Engineer: The target is a nucleoside 2-deoxyribosyltransferase-like protein from Chitinophagaceae.

Target sequence: MNVFNPPQRVIAHQRKIIFLAGSIEMGAAKEWQQQAIELFDSLIPEEEKNDYLILNPRRPDWDSSWKQAYEDPQFYQQVKWELSSLQKANYVLVYFDPATKSPVSMLELGAFHHKAIVVCPDGFWRKGNIDIFCEEFLIKQVADLENAVKLIVAD

Starting minibinder sequence: MNKETRKILKKRLKRLMKIDNELFAELKEMSKAGASDEDEDKVYAKLKIVLKQNKEVQKLLRQQ

Backbone model:
């Protein structure tokens, strides 16, 4: 699968673009992004794989010493990359890991809800808010990552 | 379309996908190396052509 991570510059030439928006929380979330990538790789026909581009903001080289503040240049670059990528994406796949609070993922859901697909397992601390929000705004909410990927591939 | 033409198109599609994968890998290495936007744009221009040809071959295979 074609996958870009920050800070790789993205130009989307007629590809179906999926942004993986969801729980990272400084590594507290399970590796759901890798699970999603593997599902895309298994469910997309071989001859169509190059029609897709995955944008994954979770990077193994993230330095936990970076300040999460406007004045930190690494943080600023990361956030700008994420916002630019969210704008370019055709689908925003939002996964809420019950082990996390994920406030930034909830913010991103609000901003990009019109192209979001939500997976919010039982046990997420604000599942009630997410479920009602998705109902109100007609956001597609599915039971798990496999159903989310199937929805995107079928579209 | 006849069987030989379909075989030629499938082989071309595989070659186009290989070229796309190689250019994509090149972009990843260029980004790690801090390549200029201008240098990356040259690779993106090649990707645009390859992806267009890939989609054209896929269209022909679906129509026949």
């Amino acid at each position: 699968m074609n996958v870009f991570n920050p800070p790789q510059r993205v130009i989307a030439h007629q590809r179906k673009i999926i942004f993986l928006a969801g729980s990272i929380e400084m590594g507290a979330a399970k590796e759901w992004q890798q699970q999603a990538i593997e599902l895309f790789d298994s469910l997309i026909p071989e001859e169509e794989k190059n029609d897709y581009l995955i944008l994954n903001p979770r990077r193994p080289d993230w330095d936990s010493s970076w300040k999460q503040a406007y004045e930190d240049p690494q943080f600023y670059q990361q956030v700008k990359w994420e916002l630019s990528s969210l704008q370019k994406a055709n689908y925003v796949l939002v996964y809420f890991d019950p082990a996390t609070k994920s406030p930034v993922s909830m913010l991103e859901l609000g901003a990009f809800h019109h192209k979001a697909i939500v997976v919010c397992p039982d046990g997420f601390w604000r599942k009630g808010n997410i479920d009602i929000f998705c109902e109100e705004f007609l956001i597609k909410q599915v039971a798990d990552l496999e159903n989310a990927v199937k929805l995107i591939v079928a579209d | 379309m006849n069987k030989e033409t379909r075989k030629i198109l499938k082989k071309r599609l595989k070659r186009l996908m290989k070229i796309d994968n190689e250019l994509f890998a090149e972009l990843k290495e260029m980004s790690k190396a801090g390549a200029s936007d201008e240098d990356e744009d040259k690779v993106y221009a090649k990707l645009k052509i390859v992806l267009k040809q890939n989609k054209e071959v896929q269209k022909l295979l679906r129509q026949q």

Analyst: Every structure and binding effect here is a computed prediction, not a measurement, and may be mistaken.

Engineer: Would F24R be expected to change how the binder holds the target?

Analyst: Yes, predicted binding is far weaker. Phe24, on the binder's first helix, rests against the target's Asn2, Phe4 and Leu53, while the mutant has no reliable placement. Arginine probably fails to replace the ring and brings a charge into a largely oily patch.

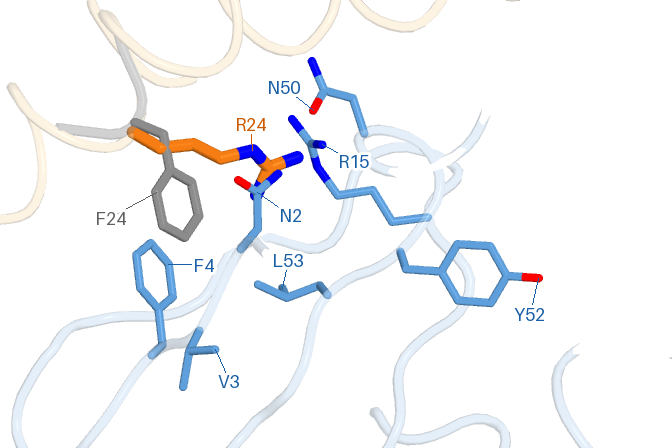
F24R overlaid on the parent's pose near target Asn2, Phe4 and Leu53, with the old side chain gray, the new one orange and target residues blue. Only one of the repeated predictions is pictured each time, with dashes for its possible hydrogen bonds; the text follows the consensus of the predictions, so the two can differ.

Engineer: True or false: D41S with K48M changes predicted binding very little.

Analyst: False; it deteriorates. On the second helix, Asp41 forms a salt bridge with target Arg9, and Lys48 lies against target His13. The mutant's pose is uncertain. Serine cannot supply the charge pairing, though either edit could be responsible.

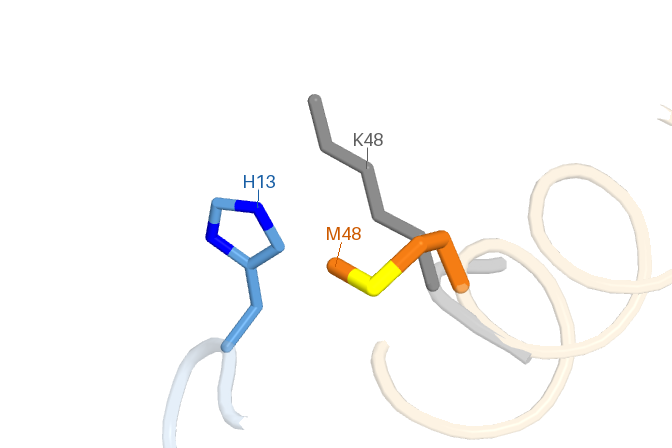
K48M beside target His13.

Engineer: Pick the word for predicted binding with L13F, K28L and D37E: stronger or weaker?

Analyst: Weaker, by a lot, with no dependable pose. In the parent sequence, Leu13 grazes target Glu47, Lys28 hydrogen-bonds to the target's Val3 backbone, and Asp37 pairs with target Arg9. Leucine cannot make lysine's bond, which is one possible cause.

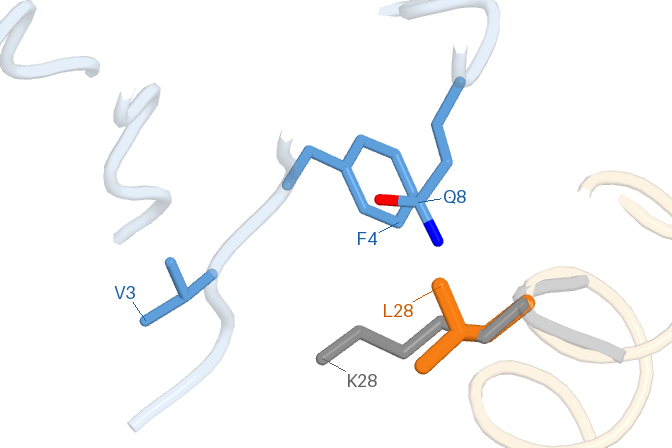
K28L overlaid on the parent's pose near target Val3 and Phe4.

Engineer: Is L51F a predicted gain or loss for binding?

Analyst: Seemingly a gain. Leu51, on the second helix, sits against target Gln14 and Arg15. Phenylalanine keeps both and reaches target Asp51. Its broader face probably covers this surface better, even though binder Lys55 lets go of Gln14. L51F joins the parent sequence.

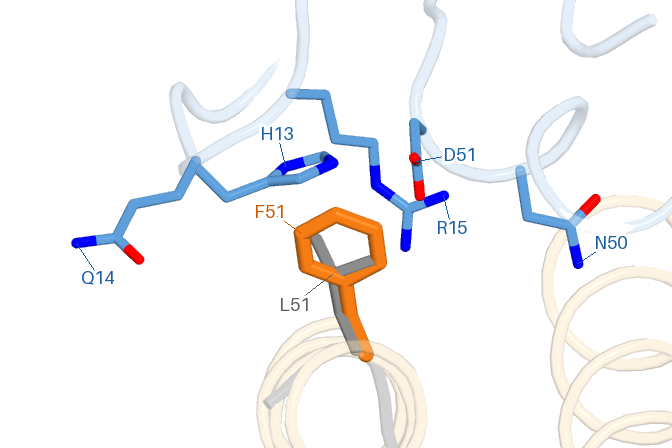
L51F among target Gln14, Arg15 and Asp51.

Engineer: Is predicted binding preserved with K28R, D37Q and E40P?

Analyst: No, it's greatly reduced, and the mutant cannot be placed with confidence. Asp37 and Glu40 both give up the charges that pair with target Arg9, and proline may distort the second helix. Arginine might also miss Lys28's bond to the target's Val3 backbone. These effects can't be separated.

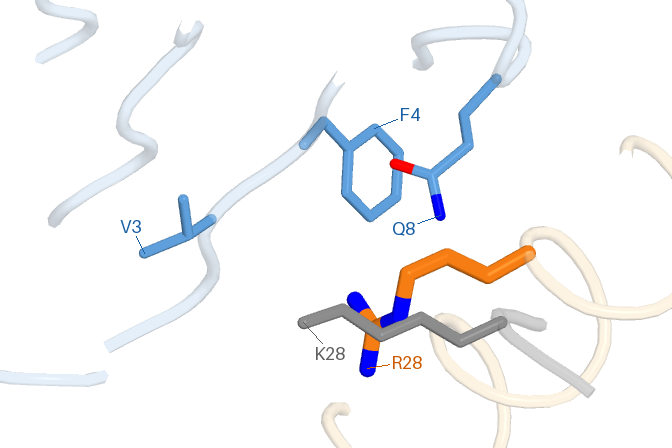
K28R near target Val3 and Phe4.

Engineer: Would L27F with E40Q make any difference to modelled binding?

Analyst: Yes, it becomes stronger. Leu27, on the first helix, only brushes target Phe4, whereas phenylalanine settles against target Arg9 and Ile11. Gln40 loses glutamate's salt bridge to Arg9, and binder Asp37 and Tyr44 lose hydrogen bonds to that residue. Added packing plausibly outweighs those losses. Both edits carry forward.

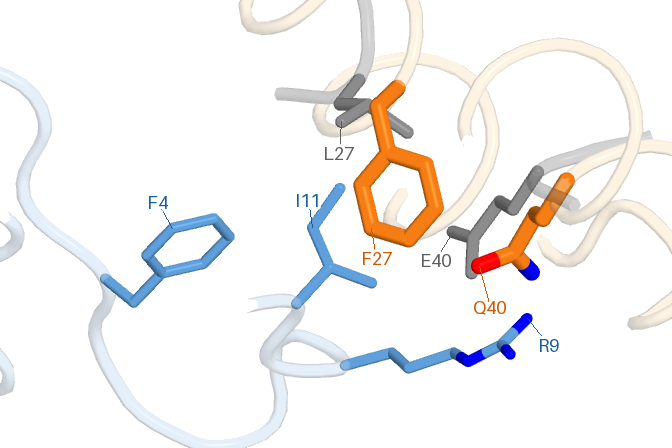
L27F and E40Q near target Phe4, Arg9 and Ile11.

Engineer: True or false: S31Q, D37F and Y44G together leave predicted binding much as it is.

Analyst: False; it improves. Gln31 keeps serine's hydrogen bond to the target's Arg9 backbone and adds packing on target Gln8 and Arg9, to which binder Gln40 now bonds. Position 37 hardly meets Arg9 before or after. Glycine gives up most of Tyr44's contact with target Ile11 and His13, perhaps letting the helix approach more closely. No edit earns sole credit, and all enter the parent sequence.

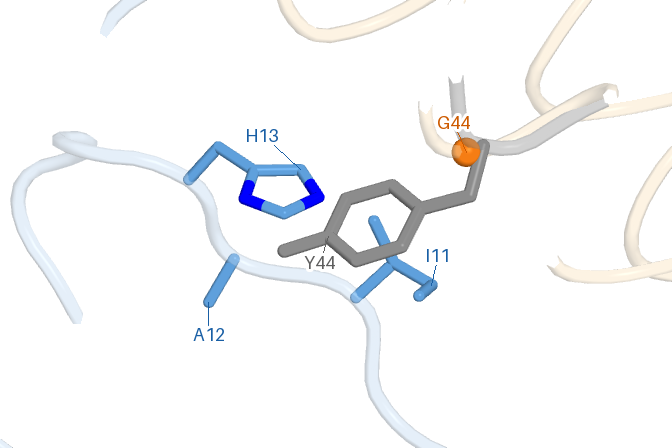
Y44G beside target Ile11, Ala12 and His13.

Engineer: With R15E, F24Y and Q58R, is the prediction stronger binding or weaker?

Analyst: Stronger. Tyr24 preserves the ring's packing and adds hydrogen bonds to the target's Ile11 backbone and Arg15, so its hydroxyl looks useful. Arg58 replaces glutamine's hydrogen bonds to target Glu47 and Asp51 with a salt bridge to Asp51, which binder Lys55 relinquishes. The binder's position 15 makes no lasting contact either way. All three are kept, with their shares of the gain unresolved.

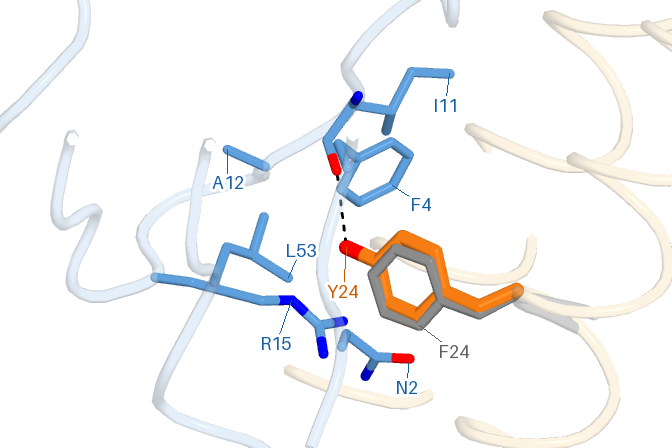
F24Y among target Asn2, Phe4, Ile11, Arg15 and Leu53.

Engineer: Do Y24F, F27L, Q31S and G44Y amount to a predicted gain or loss?

Analyst: Seemingly a loss. These edits restore starting residues. Phe24 lacks the hydroxyl's bonds, Leu27 falls away from target Phe4, Arg9 and Ile11, and Ser31 touches only target Gln8. Tyr44 packs on Ile11, but the backbone bond that Gly44 now makes to target His13 disappears. Contacts gained elsewhere apparently don't compensate.

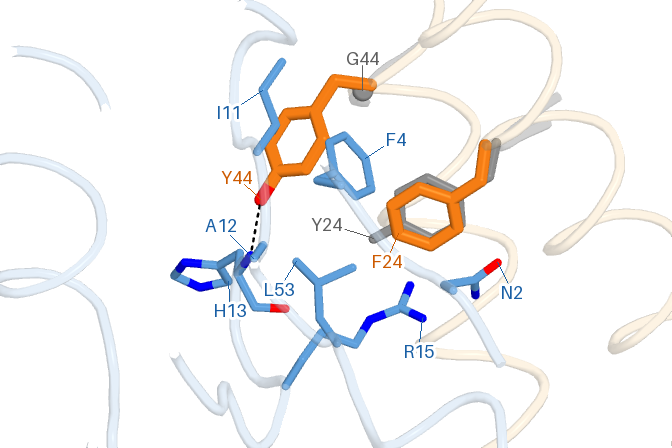
Y24F and G44Y near target Phe4, Ile11, His13 and Arg15.

Engineer: Does predicted binding hold up with D41I?

Analyst: No, it drops sharply, leaving no trustworthy pose. Isoleucine removes Asp41's salt bridge and offers target Arg9 only hydrocarbon. Since this edit comes alone, and the earlier mutant with serine here also suffers, the acid appears important.

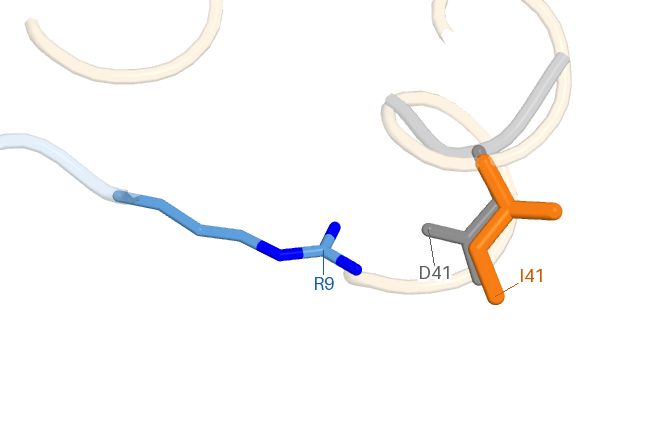
D41I overlaid on the parent's pose beside target Arg9.

Engineer: Would Y24H, G44S, N54I and R62K be expected to bind any differently from the parent sequence?

Analyst: Yes, more weakly. His24 still meets target Asn2 and Phe4 but loses tyrosine's contacts with Ile11, Arg15 and Leu53. Ser44 retains the backbone bond to target His13, adds another bond there and touches Ile11. Ile54 just skims target Asn50, and position 62 stays clear of the target. The smaller, more polar ring at 24 is my main suspect.

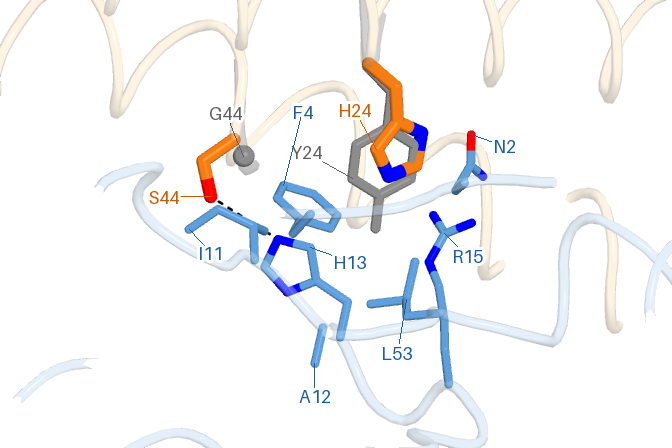
Y24H and G44S near target Asn2, Phe4, Ile11 and His13.

Engineer: True or false: M17Q, N21D and R58Q have little effect on computed binding.

Analyst: False; it worsens. Met17, on the first helix, lies against target Glu47 and Asn50, and glutamine adds hydrogen bonds to the target's Glu46 and Glu47 backbone. Asp21 bonds to Asn50, which Asn21 scarcely reaches. Gln58 swaps the salt bridge with target Asp51 for hydrogen bonds, while binder Lys55 takes over the pairing. These contacts don't explain the decline.

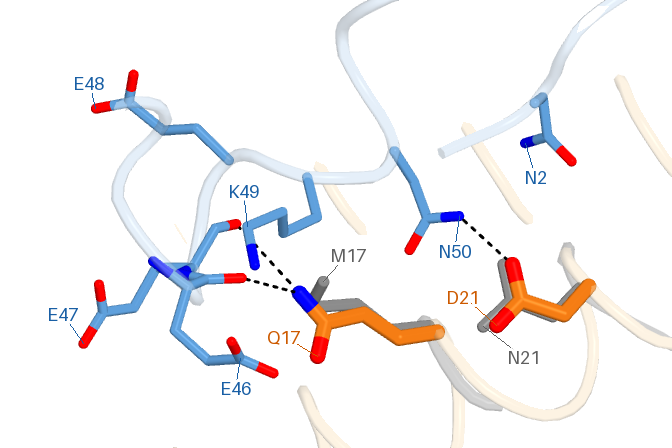
M17Q and N21D near target Glu46, Glu47 and Asn50.

Engineer: Stronger or weaker: what is predicted for N21Y with K48T?

Analyst: Much weaker. Tyr21 loses even asparagine's light touch on target Asn2 and Asn50, and the short Thr48 hardly reaches target His13, where lysine packs. Binder Tyr24 also loses its bond to target Arg15. Bulk at 21 or lost reach at 48 could be to blame.

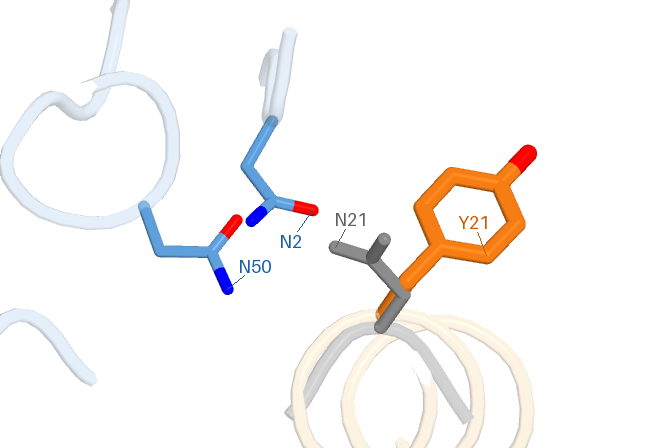
N21Y near target Asn2 and Asn50.

Engineer: How do you read the prediction for M17K, F27A, G44Q and R58N, gain or loss?

Analyst: Seemingly a large loss, with no credible pose. Alanine removes the ring that covers target Phe4, Arg9 and Ile11, and Asn58 cannot form a salt bridge with target Asp51. Gln44 may crowd target His13, while Lys17 replaces methionine's packing on target Glu47 and Asn50 with a charged chain. Any of these could contribute.

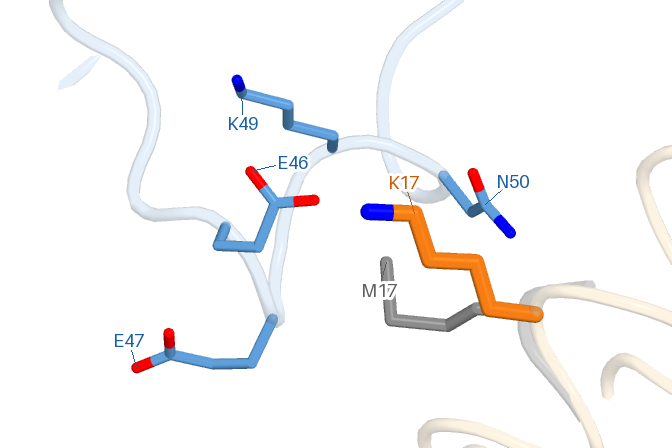
M17K overlaid on the parent's pose near target Glu47 and Asn50.

Engineer: Is modelled binding preserved with M17Q, N21D and F27L?

Analyst: Yes, essentially preserved. Gln17 again bonds to the target's Glu46 and Glu47 backbone, and Asp21 to target Asn50. Leu27 keeps target Phe4 and Ile11 but loses Arg9, which binder Phe37 now covers. Gains and losses may cancel, and the parent sequence stays unchanged.

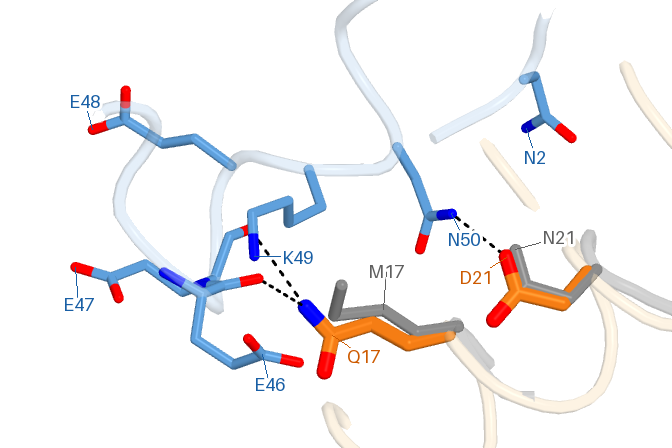
M17Q and N21D beside target Glu46, Glu47 and Asn50.

Engineer: Would M17Q, F27I, N54I and R58Q shift predicted binding?

Analyst: Yes, it strengthens. Gln17 bonds to the target's Glu46 and Glu47 backbone and to Asn50, which binder Asn21 now also engages. Gln58 trades its salt bridge for hydrogen bonds to target Glu47 and Asp51, and Ile54 comes into light contact with Asn50 and Asp51. Ile27 holds only target Ile11, with Phe37 covering Arg9, and Tyr24 loses its bond to target Arg15. The polar network may drive the gain, but M17Q, N54I and R58Q also occur in weaker mutants, so the combination seems to matter. All four are retained.

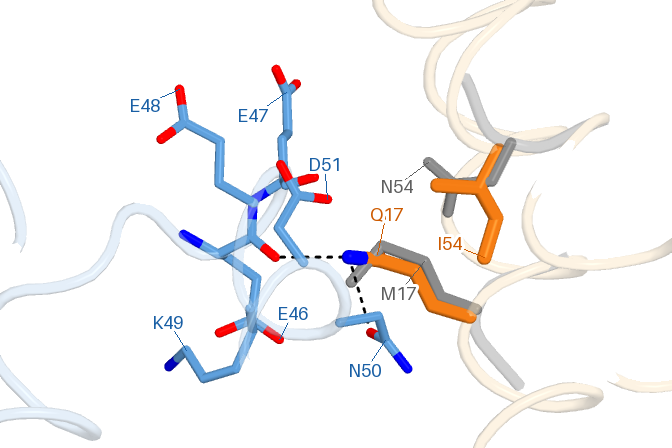
M17Q and N54I near target Glu46, Glu47, Asn50 and Asp51.

Engineer: Which design comes out best overall?

Analyst: That last mutant, which has a confidently modelled interface and is predicted to bind far better than the start.

Its sequence: MNKETRKILKKRLKELQKIDNELYAEIKEMQKAGASFEDQDKVGAKLKIVFKQIKEVQKLLRQQ

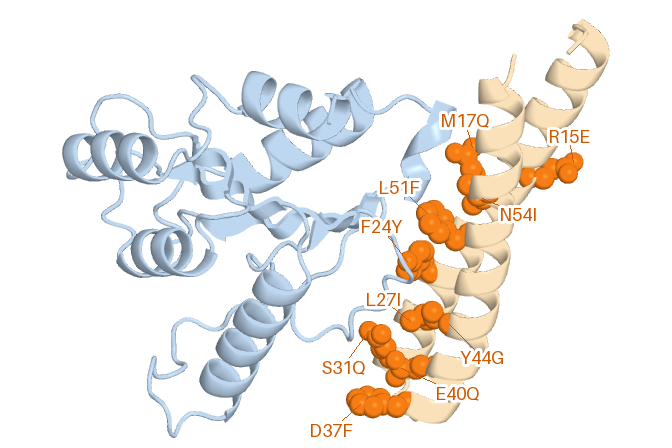
The whole final complex, with the target pale blue, the binder pale orange and side chains that differ from the start as orange spheres.

Engineer: So what does this target want from a binder?

Analyst: Along the target's N-terminal loop, the predictions favor aromatic packing beside charge pairing. The clearest evidence, from single edits, supports a ring at binder position 24 against target Asn2 and Phe4, an acid at 41 facing Arg9, and phenylalanine at 51 over Gln14 and Arg15.

Grouped edits suggest tyrosine at 24 to bond with the target's Ile11 backbone, a sizeable hydrophobic residue at 27, glutamine at 31 beside Arg9, and glycine at 44 by His13. The best design also keeps Lys28 for the target's Val3 backbone and Lys48 for His13.

At the target's helix, the predictions favor hydrogen bonding: binder Gln17, Asp20, Asn21 and Gln58 engage Glu46, Glu47, Asn50 and Asp51, with Asp20 also pairing with target Arg15 and Lys55 with Asp51.

They argue against arginine at 24 and against losing the acid at 41. More tentatively, they disfavor histidine at 24, bulk at 21, alanine at 27, proline at 40 and replacing Lys28 or Lys48.